The target is a portion of vertebrate phosphoacetylglucosamine mutase, an enzyme of amino sugar metabolism. The site is a largely helical surface where charged side chains are interspersed with hydrophobic ones, and the binder is a nanobody of 118 residues.

Target sequence: MDLGAITKYSALHAKPNGLILQYGTAGFRTKAEHLDHVMFRMGLLAVLRSKQTKSTIGVMVTASHNPEEDNGVKLVDPLGEMLAPSWEEHATCLANAEEQDMQRVLIDISEKEAVNLQQDAFVVIGPAVRNFHNL

Starting nanobody: QVQLVETGGGLVQAGGSLRLSCATSGFISNVISEGWYRQAPGKERELVASITRSGTTAYADSVKGRFTISRDNAKNTISLEMNSLKPDDTAVYYCNILRYLGGVTSNWGQGTQVTVSS

Predicted structure:
């Protein structure tokens, strides 16, 4: 992962002003207009989690026929498990960080979790009606 | 309340060196990292270097190999040693602490001018 390049790419998926998110048991629940921002940042976190666990991490996108408040993004740990609780705090911090702070937040998470940034990562993105499996 | 005070700015000839220091006062908890930003006239503020409390550093590509960030835990200071200075390094340099306070929050110093003459 090239941490220096993240600032450039995060500007393409800018955080909407005033948005405050909280990762909960159902992941992030949000409006459709915020989904791009949340998916990008959760993709980055899934890469770090995958490097740490040396396993495939899922990013599950929850879609609703009512897109205003029921769209969401949830991380799936290895073997289809829920994301570890300590990483939920990382998800919240990363989702709410300003673009200029992204690199420093990612470094902090990597250091705290002893992530080897040179480790390969494997991330799968799927729709809400499908479960991720280690098949 | 946290206060950050930068020192060490000034005028220097190209190829010269400067050492910036940032002293912090007040109680600081939940630190993500400390760092230096700079802003040249007409340009956006950019991260120059950062350091975590465990000593992990990162640098902008434009300063790698020339600038060194360090932290003195006993004095609660961070420093930026700037070598082989170029006119393009001319900017106001800001000390910054990034921390968790219900979210990701920055504290900024007032800035110190660095001017590199050709």
């Amino acid at each position: 992962m090239d941490l220096g390049a993240i600032t450039k790419y995060s500007a393409l998926h800018a955080k909407p002003n005033g948005l405050i998110l909280q990762y909960g048991t159902a992941g992030f629940r949000t409006k459709a207009e915020h989904l791009d921002h949340v998916m990008f940042r959760m993709g980055l976190l899934a890469v770090l989690r995958s490097k740490q666990t040396k396993s495939t991490i899922g990013v599950m996108v929850t879609a609703s026929h009512n897109p205003e408040e029921d769209n969401g993004v949830k991380l799936v740990d290895p073997l289809g498990e829920m994301l570890a609780p300590s990483w939920e705090e990382h998800a919240t911090c990363l989702a709410n960080a300003e673009e200029q702070d992204m690199q420093r937040v990612l470094i902090d998470i990597s250091e705290k979790e002893a992530v080897n940034l040179q480790q390969d990562a494997f991330v799968v993105i799927g729709p809400a009606v499908r479960n991720f499996h280690n098949l | 309340q946290v206060q950050l005070v930068e020192t060490g700015g000034g005028l220097v000839q190209a190829g010269g060196s400067l050492r910036l220091s940032c002293a912090t006062s007040g109680f600081i908890s939940n630190v993500i990292s400390e760092g230096w930003y700079r802003q040249a006239p007409g340009k956006e503020r950019e991260l120059v270097a950062s350091i975590t409390r465990s000593g992990t550093t990162a640098y902008a590509d434009s300063v790698k190999g020339r600038f060194t960030i360090s932290r003195d835990n006993a004095k609660n200071t961070i420093s930026l040693e700037m070598n082989s200075l170029k006119p393009d390094d001319t900017a106001v340099y800001y000390c910054n602490i990034l921390r968790y306070l219900g979210g990701v929050t920055s504290n900024w110093g007032q800035g110190t001018q660095v001017t590199v003459s050709s």

Residues are numbered sequentially along each chain, not by an antibody scheme. All structures here are models, and any gain, loss or preservation of binding is calculated rather than measured.

The site runs from about E89 to K112 of the target. In the starting model, the nanobody's CDR1 lies against target R104, V105 and D108, and its CDR2 hydrogen bonds to E111. CDR3 extends over target C93, A97 and D101, while framework residues Y37 and L47 also reach R104. Each step mutates the current lead, initially the starting nanobody, and is compared with it.

## Step 1: G35E

G35E, in CDR1, is computed to be strongly unfavorable. The glycine only grazes target R104, and with glutamate the model finds no reliable placement for the nanobody. An acid beside an arginine looks attractive, but there may be no room here for a long side chain. G35 stays.

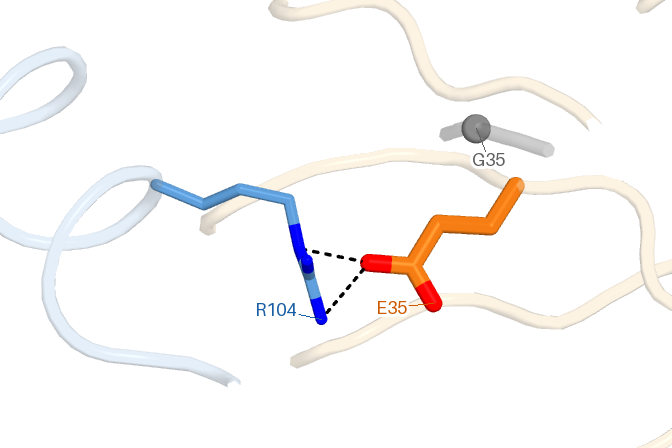
G35E beside target R104, with the old side chain in gray, the new one in orange and target residues in blue. Dashes in these pictures mark polar contacts in a single prediction; the description keeps to bonds found in a majority of the models.

## Step 2: A58L and Y100R

With A58L in CDR2 and Y100R in CDR3, the modelled interface improves. Alanine scarcely reaches target Q103 and I107, whereas the longer leucine rests against both. Arginine keeps the tyrosine's contact with target C93, turns its hydrogen bond to D108 into a salt bridge and adds a hydrogen bond to H90.

Elsewhere, nanobody I32 and Y37 settle against target R104, and S33 loses its backbone hydrogen bond to it. Fuller packing and charge pairing are both plausible contributors, and their effects cannot be separated. This variant becomes the current lead.

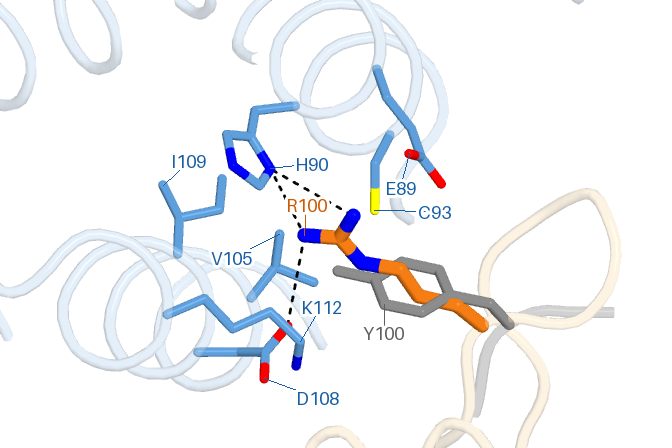
Y100R among target E89, H90, C93, V105, D108, I109 and K112.

## Step 3: I32V and S33T

The CDR1 pair I32V and S33T makes the nanobody less likely to bind, by the model. Isoleucine touches target R104, V105 and D108, while the shorter valine no longer reaches R104. Threonine keeps the serine's contact with R104 and adds a hydrogen bond. The lost packing may outweigh that bond, or the branched threonine may sit awkwardly. Neither mutation is kept.

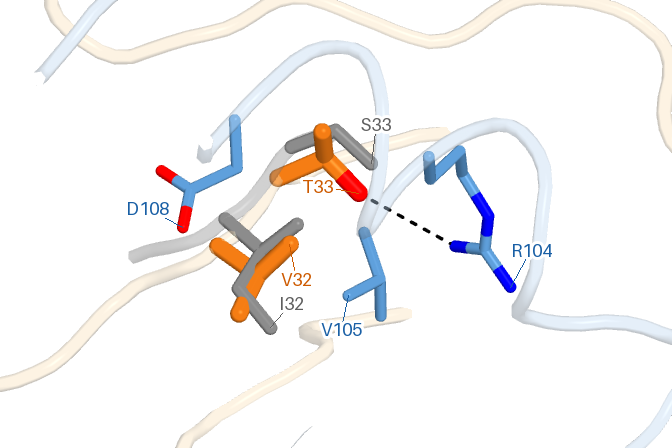
I32V and S33T with target R104, V105 and D108.

## Step 4: S33N

S33N, in CDR1, makes the modelled interaction much weaker. Serine lies directly against target R104, and the asparagine variant has no dependable docked position. Since the threonine variant still docks, this spot may accept a short hydroxyl side chain more readily than a longer amide. S33 is retained.

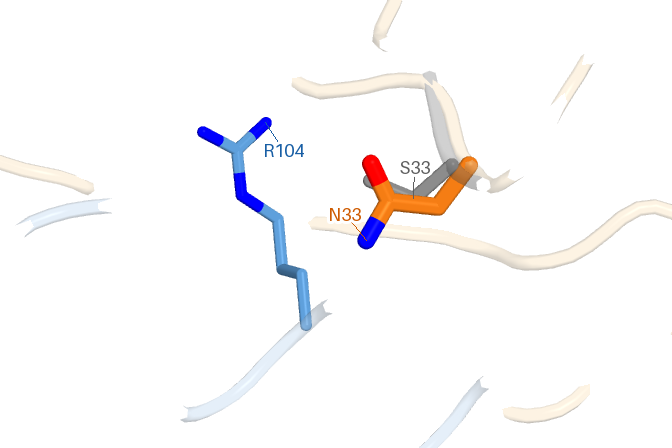
S33N near target R104, with the variant laid onto the earlier design's pose.

## Step 5: N96F

N96F, in CDR3, leaves the modelled interface about as good as before. The asparagine's hydrogen bond to target R104 gives way to packing by the phenyl ring, a common partner for arginine. Nanobody V31 gains a backbone hydrogen bond to target K112, while nanobody V104 loses touch with target V105. These exchanges appear to cancel, and the current lead keeps N96.

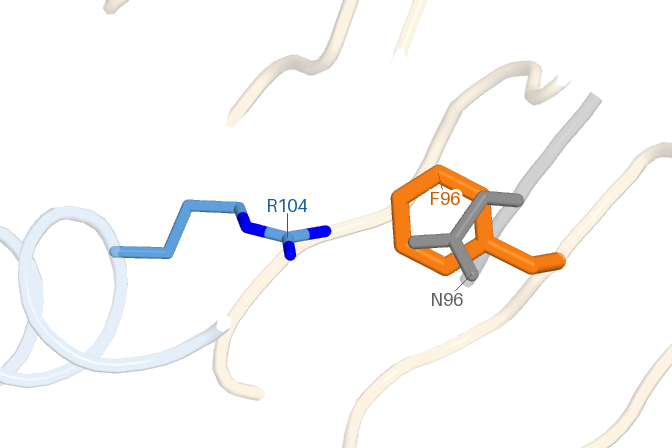
N96F next to target R104.

## Step 6: V104F

The modelled interface deteriorates with V104F in CDR3. Valine covers target A97, D101 and V105; phenylalanine keeps A97 and V105 but trades D101 for C93.

Other contacts shift too. Nanobody I32 loses target V105, and Y37 stops resting on target R104. Hydrogen bonds return between S33 and target R104, and between Y37 and the backbone of target Q100. The bulky ring may be disturbing the surrounding fit, and valine stays.

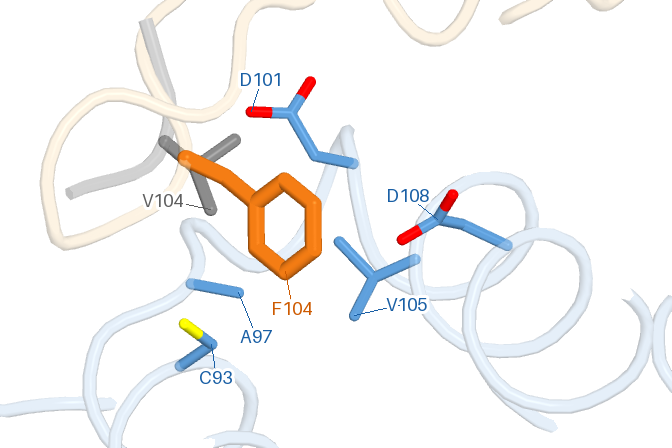
Nanobody V104F with target C93, A97, D101, V105 and D108.

## Step 7: N96E

N96E, in CDR3, makes the modelled interaction stronger. The neutral hydrogen bond to target R104 becomes a salt bridge. Glutamate also comes close to target D101, a like charge, but the attraction to the arginine seems to outweigh this. As phenylalanine here made little difference, the negative charge is the likely source of the gain. E96 joins the current lead.

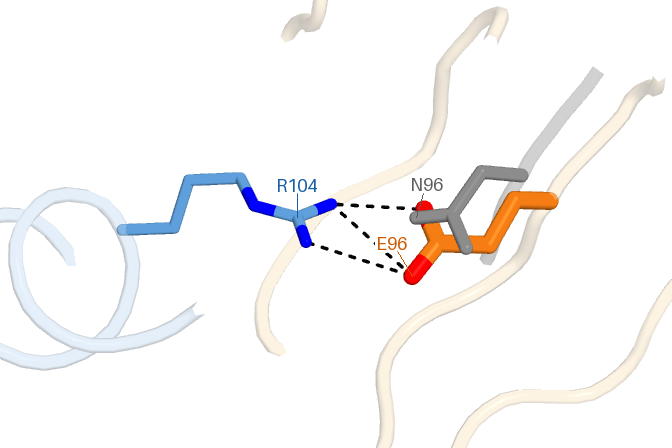
N96E next to target R104.

## Step 8: S33P and L58R

Combining S33P in CDR1 with L58R in CDR2 is computed to be highly unfavorable. In the current lead, S33 hydrogen bonds to target R104 and L58 leans on target Q103 and I107; the variant yields no trustworthy complex. Proline removes the hydroxyl and constrains the backbone, while arginine brings charge to a partly hydrophobic patch. Either could be responsible, and both are dropped.

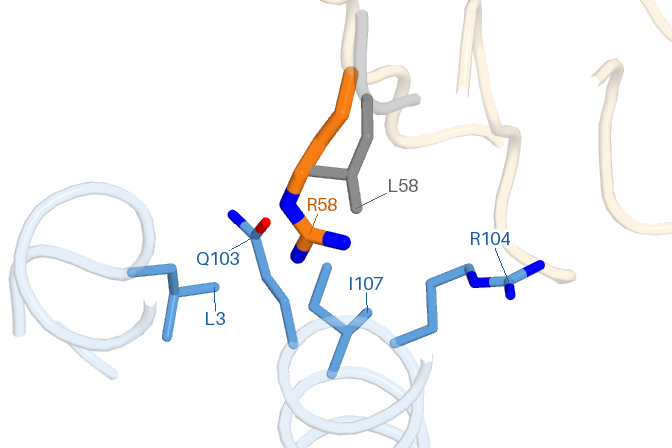
L58R with target L3, Q103, R104 and I107, the variant laid onto the earlier design's pose.

## Step 9: T52N and L101K

With T52N in CDR2 and L101K in CDR3, the nanobody is more likely to bind, by the model. Asparagine preserves the threonine's hydrogen bond to target E111, though not its packing there. Nanobody position 101 has no persistent contact with the target as either leucine or lysine.

Nanobody V104 picks up target C93, and T56 loses contact with target I107. These small shifts do not clearly explain the gain, nor can it be assigned to one mutation. Both pass into the current lead.

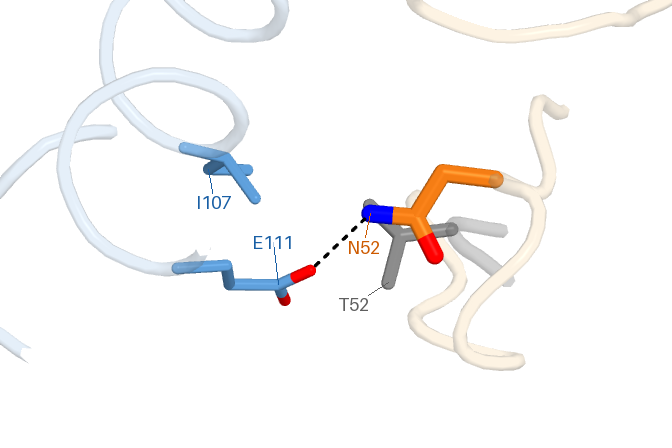
T52N with target I107 and E111.

## Step 10: S50R and L98V

S50R in CDR2 together with L98V in CDR3 makes the modelled interface deteriorate sharply. Serine only brushes target R104, and leucine sits against target D101 and R104. After the change, the model cannot settle on a binding mode. A new arginine could crowd and repel R104, and valine may be too short to replace leucine. The current lead is unchanged.

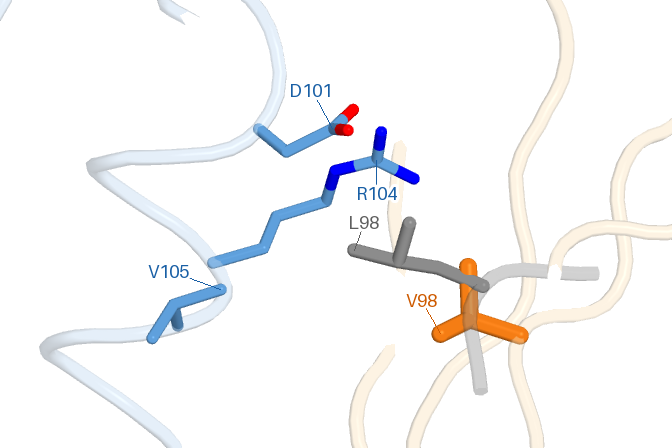
L98V with target D101, R104 and V105, the variant laid onto the earlier design's pose.

## Step 11: L58H and R100F

L58H in CDR2 and R100F in CDR3 leave the nanobody far less likely to bind, by the model. In the current lead, L58 contacts target Q103 and I107. R100 by now forms salt bridges with target E89 and D108, hydrogen bonds to H90 and touches C93, despite lying near the positive K112.

The variant docks differently, with phenylalanine against target F40, G43, L44, V47 and I125, and histidine just skimming target L12. Losing the charge pairs may let the ring drift to a hydrophobic patch, though L58H could contribute. Neither is kept.

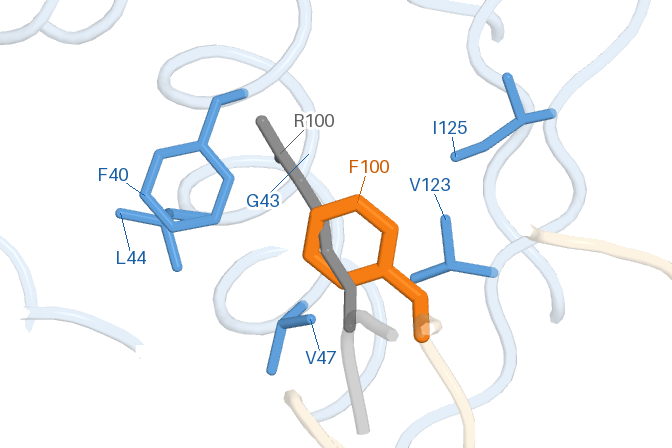
R100F with target F40, G43, L44, V47, V123 and I125, the old binder laid onto the new pose.

## Step 12: V104L

V104L, in CDR3, is computed to be unfavorable. Leucine touches the same target residues as valine, namely C93, A97 and V105, so the contacts alone do not account for the result. Taken with V104F, it suggests that a compact side chain fits this patch better than a larger one. Valine remains.

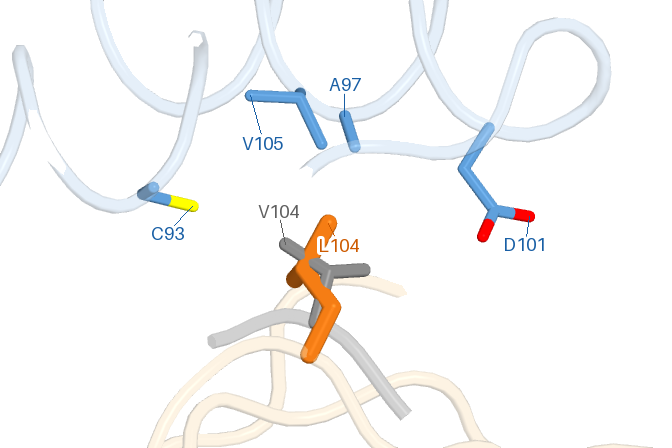
Nanobody V104L with target C93, A97, D101 and V105.

## Step 13: T56H and L98R

The modelled interaction gets much weaker with T56H in CDR2 and L98R in CDR3. Threonine hydrogen bonds to target E111 and leucine lies against target D101 and R104, but the variant has no credible docked arrangement. Arginine could in principle pair with D101, yet it would also crowd the positive R104. Histidine may be too bulky to reproduce the threonine's bond. Both are discarded.

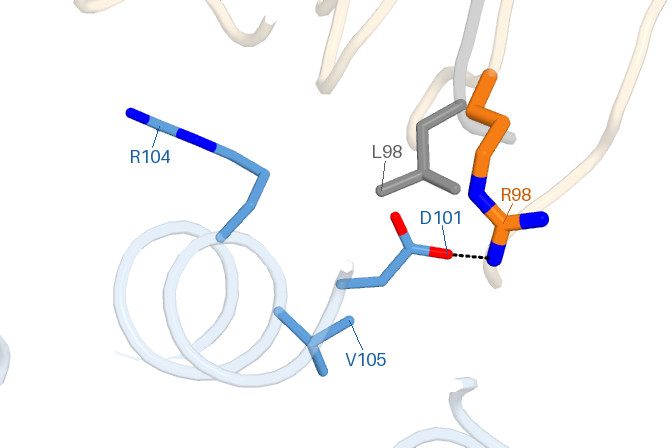
L98R with target D101, R104 and V105.

## Step 14: R100E

R100E, in CDR3, makes the modelled interface deteriorate. Glutamate retains contact with target C93 but loses the salt bridges to E89 and D108 and the hydrogen bond to H90. It is no longer a like charge beside target K112, but that evidently does not compensate. This single mutation supports the inference that the target's acids call for a positive partner here, and R100 stays.

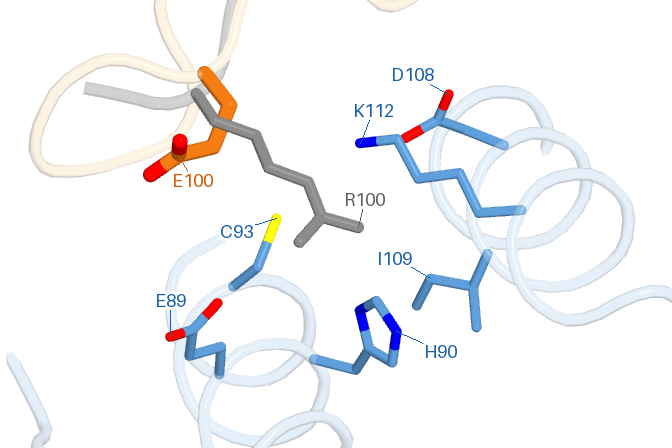
R100E among target E89, H90, C93, D108, I109 and K112.

## Step 15: L98T and R100Y

The CDR3 pair L98T and R100Y is computed to be very unfavorable. The model no longer places the nanobody with any certainty. Threonine is shorter and more polar than the leucine that covers target D101 and R104, and tyrosine cannot form the arginine's salt bridges to target E89 and D108. The starting nanobody docks with Y100, which casts suspicion on L98T, though that mutation is not tested alone. Neither is carried forward.

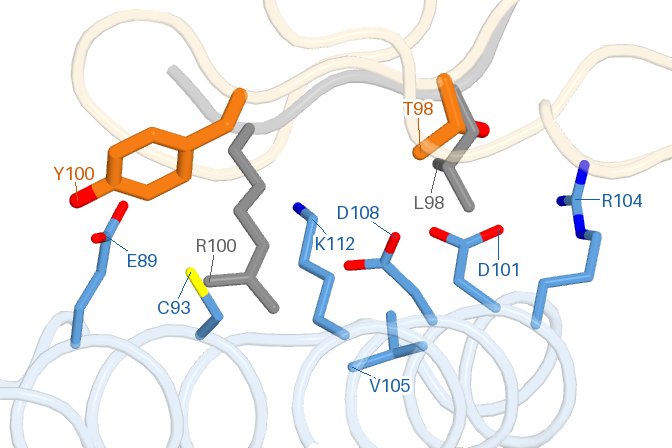
R100Y and L98T with target E89, C93, D101, R104, V105, D108 and K112, the variant laid onto the earlier design's pose.

## Step 16: S54A and R100I

With S54A in CDR2 and R100I in CDR3, the modelled interaction gets weaker. Alanine lacks the hydroxyl that bonds to target E111, and isoleucine lacks the charge that pairs with target E89 and D108. The nanobody relocates, putting alanine against target A32 and isoleucine against target G43, V123 and I125. As with R100F, a hydrophobic replacement ends up on another surface, although both cases include a second mutation. The current lead stands.

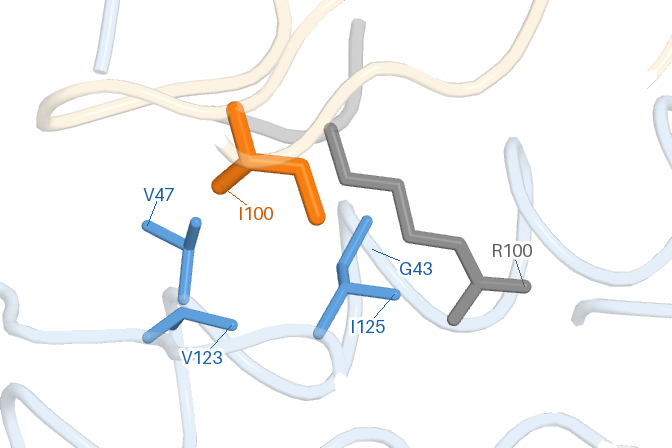
R100I with target G43, V47, V123 and I125, the old binder laid onto the new pose.

## What the predictions favor

The best design is the one from step 9, carrying T52N, A58L, N96E, Y100R and L101K. By the model it is far more likely to bind than the starting nanobody, although its predicted interface is only moderately confident.

Final nanobody: QVQLVETGGGLVQAGGSLRLSCATSGFISNVISEGWYRQAPGKERELVASINRSGTTLYADSVKGRFTISRDNAKNTISLEMNSLKPDDTAVYYCEILRRKGGVTSNWGQGTQVTVSS

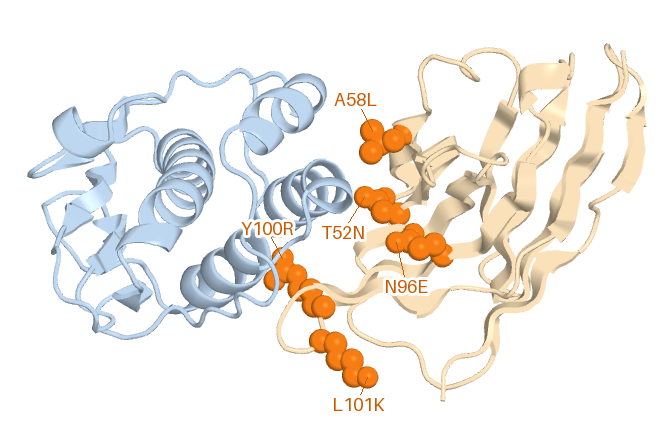
The whole final complex, with the target in pale blue, the nanobody in pale orange and side chains that differ from the start as orange spheres.

Target R104 is the centre of the interface, surrounded by nanobody I32, S33, Y37, L47, E96 and L98. The predictions favor an acid at nanobody position 96 to pair with it, and arginine at position 100 to pair with target E89 and D108. In CDR2, the small polar N52, S54 and T56 hydrogen bond to target E111.

Around these polar contacts, the model prefers hydrophobic side chains of matched size: isoleucine at 32, leucine at 58 against target Q103 and I107, leucine at 98, and valine at 104 over target C93, A97 and V105. The evidence for 32, 58 and 98 comes only from paired mutations, and K101 has no evident interface role.

The predictions argue against glutamate at nanobody position 35, asparagine at 33, larger hydrophobic residues at 104 and loss of the positive charge at 100. Variants with arginine at 50, 58 or 98, close to target R104, also fare badly in the model, though each carries another mutation.